# A minibinder for a MerR family regulator

A glutamine sat near the end of one helix of the target, a MerR family transcriptional regulator from Actinomycetes, just ahead of a cysteine-rich loop. The starting design, an 82-residue minibinder, met it from several directions.

Target sequence: MRVGDMAAATGVSPRLLRYYEEQGLLAPERSAAGQRLYAADDVERVARIRRLLDAGLSTTVIAQILACVCGGTGDVEPCLDPMLQEELARIDAKLAQLAEHRGRLEAIIEREEGTRSSGGTRRDPALLLASKR

Starting binder: SPRAPQVFVDTLDEALRLGKPFLEIADRAFREALANGPSPTFMRLVVAKVLRKAVKEGRISPEEAERLEREAERRLEELLAQ

Modelled complex:
């Protein structure tokens, strides 16, 4: 199908379809006239790309996932699970790091509040940052 | 490169299809990928995939595929340790 039919079938603009191609996520064939021709299974491939992007994966990671997929059908192949688990572990590591940074900042704020003579109500860190403007 | 993952797959698959020295080609492909390309997890999955395909197609025995996978993993681990 040509780009207009592909855009209608996927809900993805022609510009975004070209971007996916530039990022190595799509590889449409070309007609004798040089126009992009999308296969029927490219519709499901675009749907998969969008789900992975919505999950916060980069196009670089998605290109690896798609290159690894066996069979080229509509479903995530079992060989992809280690890659998805690796991405999940990376996200969990970032969450742990942010939690550690937040805890260190809370300790700094608590130490500063403990040394003041003003009222004993402990302040929210976000409120403290706003008061320092 | 956005095509680096597909190039990696095609390079290793071709080596097995054409009977090229797989481990030497894999070592070169690992070095190129580690610079600005696919992750080690992706590379391990692709090595396993192309070797299983070569066994299914009767190009190598299951025993040879297991040996090649072990040797490829050792080479990748050595590169990661550098």

That glutamine was Gln64. The binder's first helix lay against it and the target's Ala63 and Ala67, while its third helix reached across to the target's Cys68, Pro82, Met83 and Glu86. All structures and binding effects here were computed, and none was measured. Each candidate was built on, and compared with, the best design up to that point, called the parent sequence.

## The first helix, beside the target's Ala67

The binder bearing Q6E was predicted to stick to the target far less well than the parent sequence. Binder Gln6 had only grazed the target's Ala67, yet with glutamate there no reliable complex could be modelled. A charge may have been costly beside this nonpolar patch.

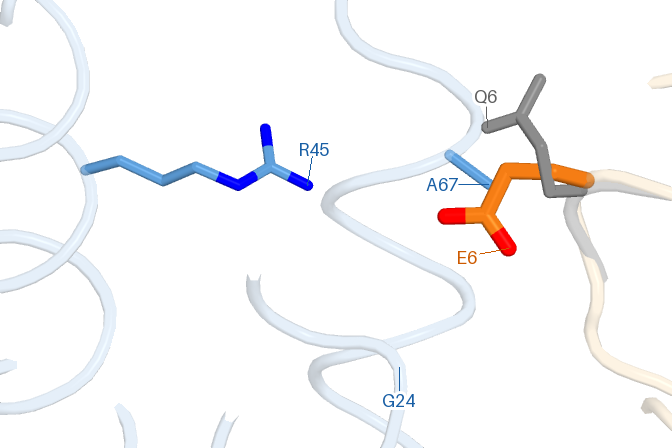
Q6E near the target's Gly24, Arg45 and Ala67, with the old side chain gray, the new one orange and target residues blue. Throughout, dashed lines are the polar contacts of just the one model drawn; the description keeps to bonds found in a majority of the models.

P5F was a large predicted loss for binding. Binder Pro5 had rested against the target's Ala63 and Gln64, whereas the phenylalanine candidate found no dependable placement. The ring was perhaps too bulky for a spot so close to the target helix.

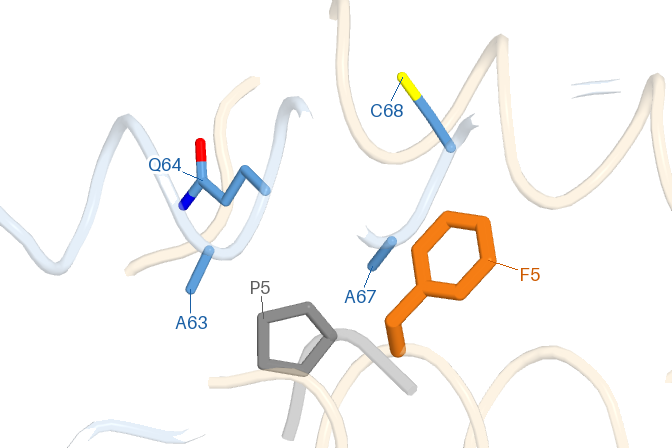
P5F beside the target's Ala63, Gln64, Ala67 and Cys68.

## Around the target's Gln64

With P38L applied, modelled binding was enhanced. Leucine, in the binder loop before the third helix, leaned on the target's Gln64 as proline had. Binder Ser39 traded a hydrogen bond to Gln64 for one to Glu86, and binder Pro2 lost touch with Glu22. A more flexible loop may have let the binder settle differently. P38L entered the parent sequence.

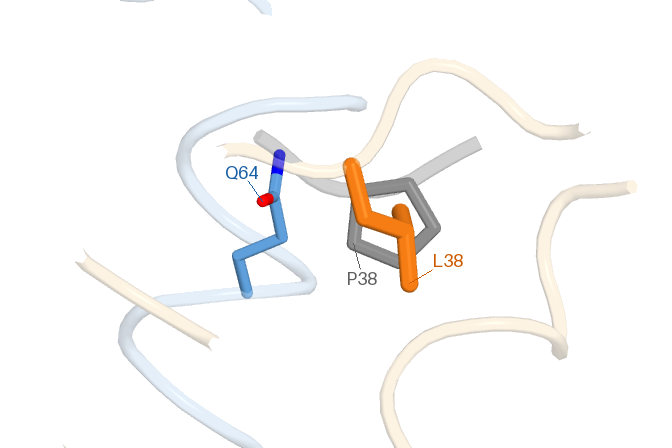
P38L next to the target's Gln64.

When it came to M43Q, predicted binding stayed about where it was. Neither methionine nor glutamine at this third-helix position touched the target consistently, which probably explained the indifference. Binder Pro2 regained its contact with Glu22, but the change was not retained.

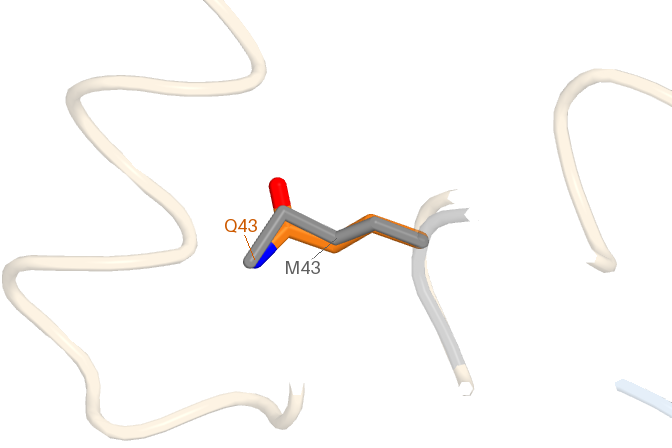
M43Q, with no target residue near enough to be drawn.

## Flanking the cysteine-rich loop

Q6F/L45A strengthened computed binding. In the first helix, Gln6 had only brushed the target's Ala67 and Cys70, while Phe6 lay against Leu66 and Ala67, a nonpolar surface suited to an aromatic ring. In the third helix, Leu45 had touched the target's Cys68, Cys79, Pro82 and Met83, and alanine kept only Cys79. Their separate effects were unresolved, and both changes were carried forward.

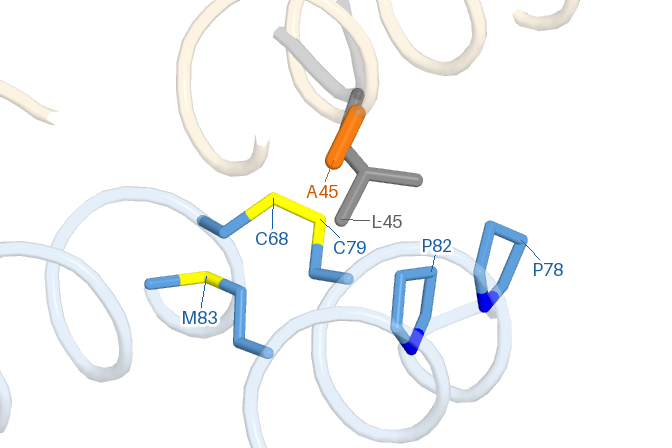
L45A among the target's Cys68, Cys79, Pro82 and Met83.

The P2A/F6S/K49R variant was dropped, being predicted to bind worse. Binder Ala2 still met the target's Gln23. Arg49, in the third helix, kept the lysine's hydrogen bond to the Cys68 backbone but lost Gly71, and binder Val46 picked up Cys68. Ser6 gave up Leu66 and scarcely reached Ala67, making the missing ring a plausible, though unisolated, cause.

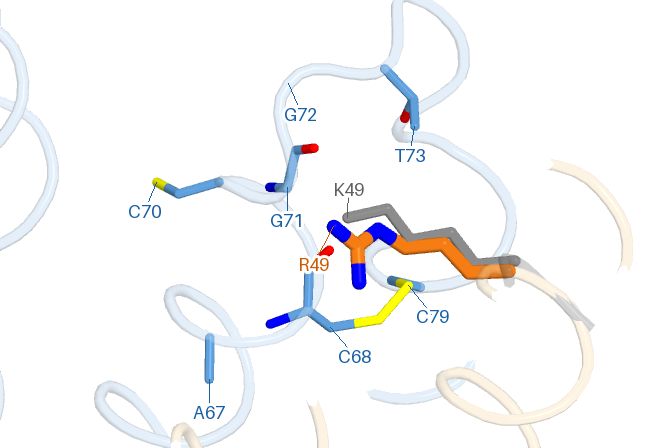
K49R beside the target's Cys68, Gly71 and Cys79.

The binder bearing L38Y/K49L was expected to hold the target much more weakly than the parent sequence. Tyr38 still lay on the target's Gln64. Leu49 touched Cys68 and Gly72 but left Gly71 and Cys79, and it could not supply the lysine's hydrogen bond to the Cys68 backbone. Exposed loop carbonyls may have preferred a polar partner, although the tyrosine could also have been responsible.

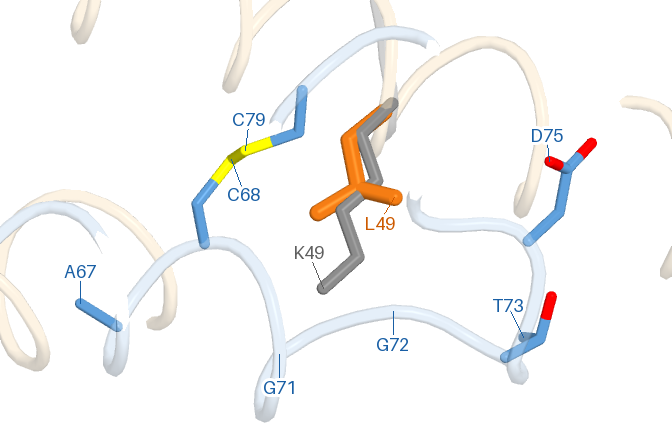
K49L near the target's Cys68, Gly71, Gly72 and Cys79.

F42H/K49R was a heavy loss for modelled binding. Binder Phe42, in the third helix, had spanned the target's Gln64, Ala67 and Met83. Histidine lost Ala67 but formed a hydrogen bond to the Gln64 backbone, while Arg49 bonded to the backbones of both Cys68 and Gly71. Extra hydrogen bonds thus did not ensure a better design, possibly because a smaller, more polar ring suited the surface beside Met83 poorly.

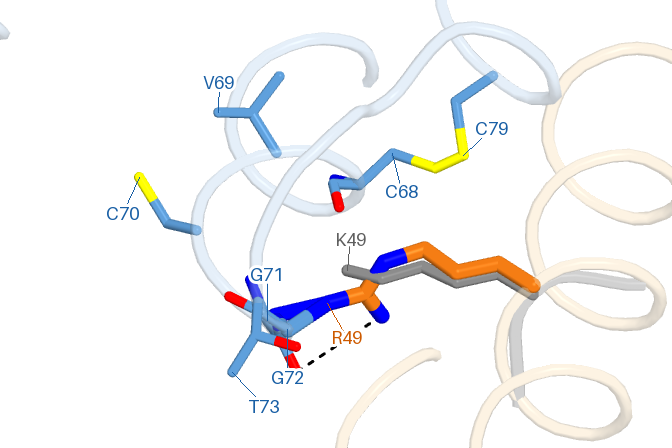
K49R alongside the target's Cys68, Gly71, Gly72 and Cys79.

## The two helical faces

With P2D/F6D/L38V applied, predicted binding was sharply reduced, and no trustworthy complex emerged. The replaced residues had contacted the target's Gln23, Leu66 and Ala67, and Gln64, respectively. Asp2 would have brought negative charge near the target's Glu22, and Asp6 would have put it on a hydrophobic patch. The latter recalled Q6E, but blame could not be apportioned.

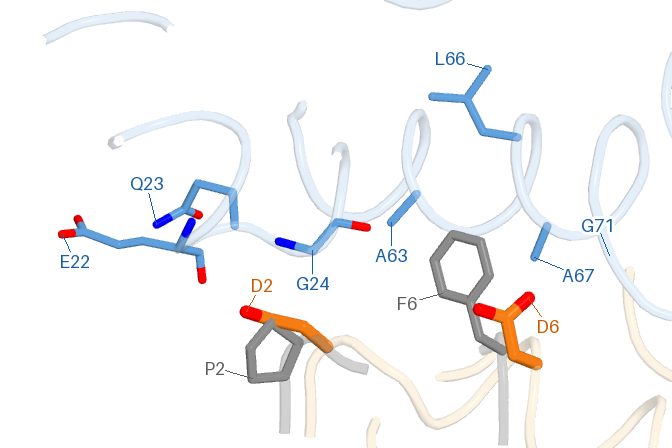
P2D and F6D near the target's Glu22, Gln23, Leu66 and Ala67.

As for F42L/K49F, computed binding got far worse, again without a credible pose. Leucine offered less surface than the ring that had bridged the target's Gln64, Ala67 and Met83, and Phe49 had no side-chain donor for the Cys68 backbone. Either loss might have unsettled the interface.

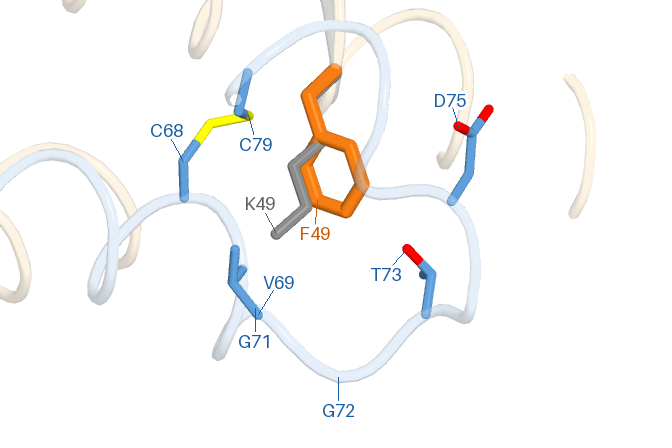
K49F, laid onto the earlier design's pose, near the target's Cys68, Gly71 and Cys79.

A45F weakened predicted binding. Binder Ala45 had touched only the target's Cys79, and phenylalanine added Cys68. Binder Phe42 also gained Cys68 and Pro2 gained Glu22, while Lys49 stopped packing against Cys68. The added contacts did not pay, perhaps because the large ring crowded the lysine's approach to the loop.

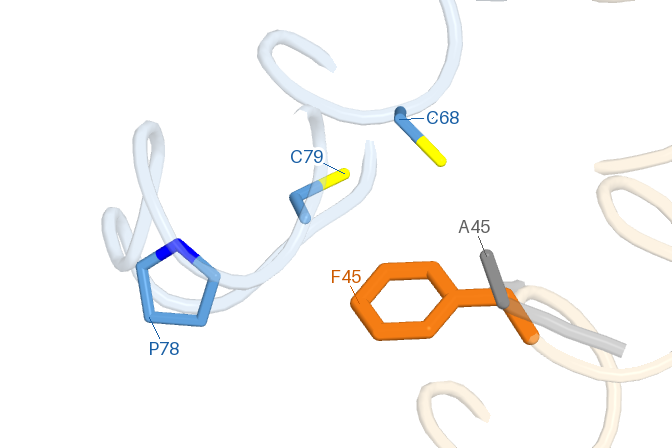
A45F beside the target's Cys68, Pro78 and Cys79.

The D13N/F42W/K49R variant was a keeper, predicted to bind better. Position 13, in the first helix, made no lasting target contact before or after. Trp42 gave up the target's Ala67 but kept Gln64 and Met83, reached Leu80 and donated a hydrogen bond to the Gln64 backbone. Arg49 exchanged the lysine's contacts, including its hydrogen bond, for packing against Cys70, and binder Ala45 lost Cys79.

Tryptophan, combining a broad nonpolar face with a donor, was an attractive explanation, but no candidate tested it alone. All three changes joined the parent sequence.

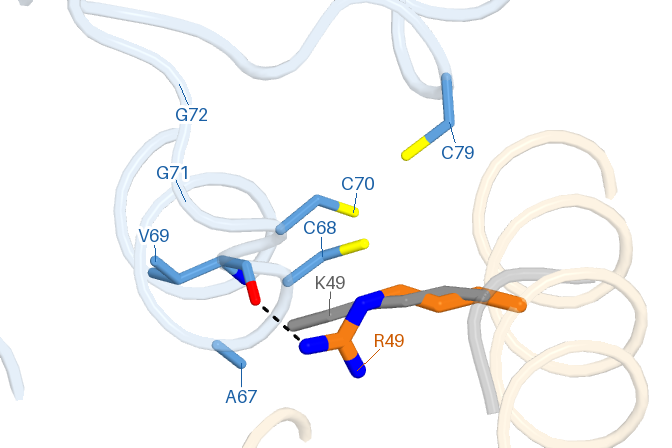
K49R near the target's Cys68, Cys70, Gly71 and Cys79.

## The third helix and its preceding loop

The binder bearing L38Y/T41H was predicted to bind far worse than the parent sequence and could not be placed reliably. Binder Thr41 had nestled against the target's Pro82, Met83 and Glu86, with a hydrogen bond to Glu86. Histidine may not have matched that compact fit. However, Tyr38, replacing the leucine on Gln64, had also appeared in an earlier unfavorable candidate.

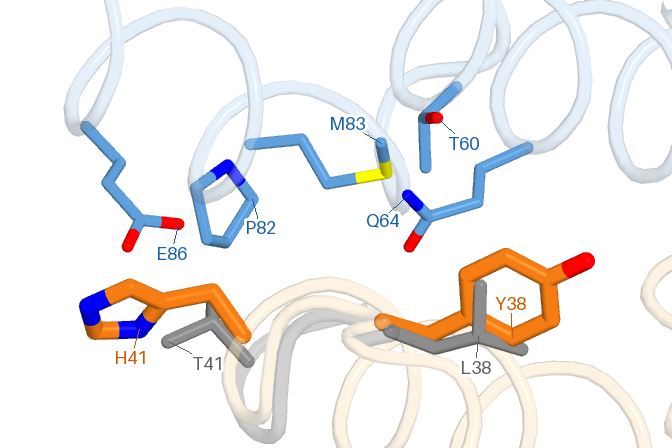
T41H and L38Y near the target's Gln64, Pro82, Met83 and Glu86.

L38I/T41D/R49E was a severe loss for computed binding, with no convincing complex. Asp41 would have faced the target's Glu86 with a like charge, and Glu49 reversed the charge of the residue on Cys70, not far from the target's Glu77. Repulsion was a reasonable inference, though isoleucine also altered the shape presented to Gln64.

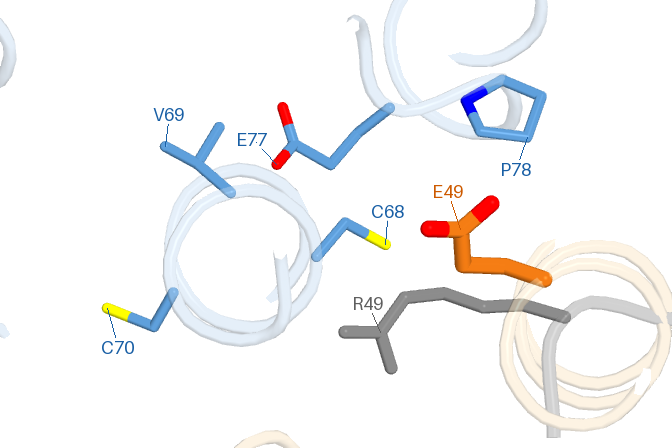
R49E near the target's Cys68, Cys70 and Glu77.

## Gln64 and the edges of the site

With R3V/P5L/W42T applied, modelled binding fell steeply and the pose became uncertain. Valine could not reproduce binder Arg3's hydrogen bond to the target's Gly24 backbone, and leucine added bulk where Pro5 had met Ala63 and Gln64. Threonine was probably too short to span Gln64, Leu80 and Met83 as Trp42 had. Any of these could have contributed.

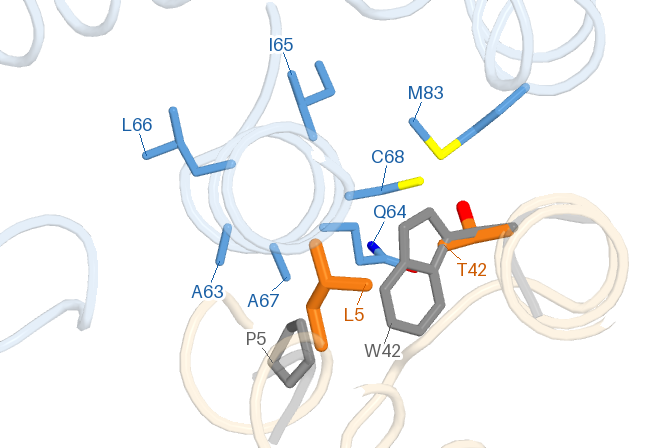
W42T and P5L, laid onto the earlier design's pose, near the target's Ala63, Gln64, Ala67 and Met83.

When it came to L38F/S39T, predicted binding got much worse. Phe38 stayed on the target's Gln64, but Thr39 lost the backbone hydrogen bond that Ser39 had made to it and only skimmed Glu86. Binder Thr41 lost Met83, and Trp42 lost Leu80. Extra bulk in the loop may have nudged the third helix out of place.

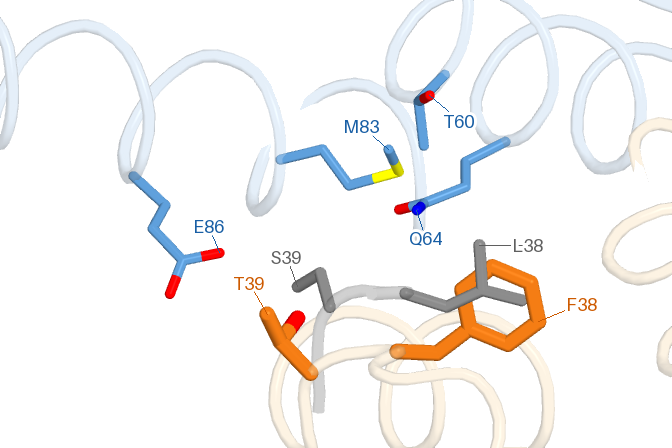
L38F and S39T near the target's Thr60, Gln64, Met83 and Glu86.

## What the target wanted

The best design was the parent sequence carrying Q6F/D13N/P38L/F42W/L45A/K49R. Its modelled interface was confident, and it was predicted to bind far better than the start.

Final binder: SPRAPFVFVDTLNEALRLGKPFLEIADRAFREALANGLSPTWMRAVVARVLRKAVKEGRISPEEAERLEREAERRLEELLAQ

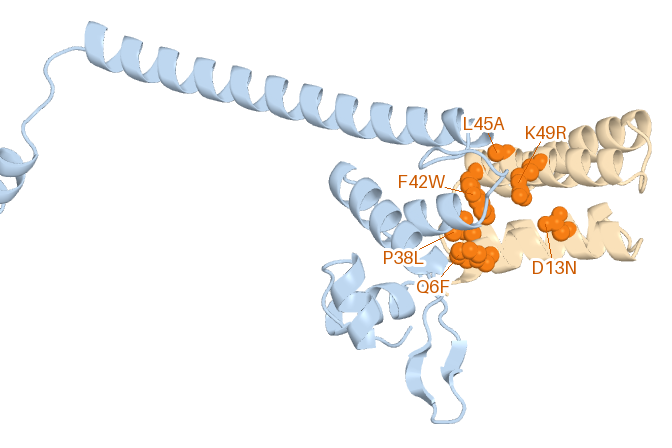
The final complex, with the target pale blue, the binder pale orange and side chains that differ from the start as orange spheres.

The predictions favored a binder that surrounded the target's Gln64 with Pro5, Leu38, the Ser39 backbone and a large aromatic at 42, where tryptophan also reached Leu80 and Met83. They favored nonpolar cover for the target's Leu66 and Ala67, supplied by Phe6 with Val9 alongside, and a compact hydrogen-bond donor, Thr41, opposite Glu86. A long basic side chain at 49 accompanied the better designs, while binder Pro2 and Arg3 held the edge from Glu22 to Gly24.

Single changes argued against glutamate at binder position 6 and phenylalanine at 5 or 45. Evidence from combined changes, which was less certain, disfavored aromatic or beta-branched residues at 38, smaller side chains at 42, acids at 41 or 49, and hydrophobic residues at 49. Across these predictions, fit appeared to matter more than simply adding contacts or hydrogen bonds.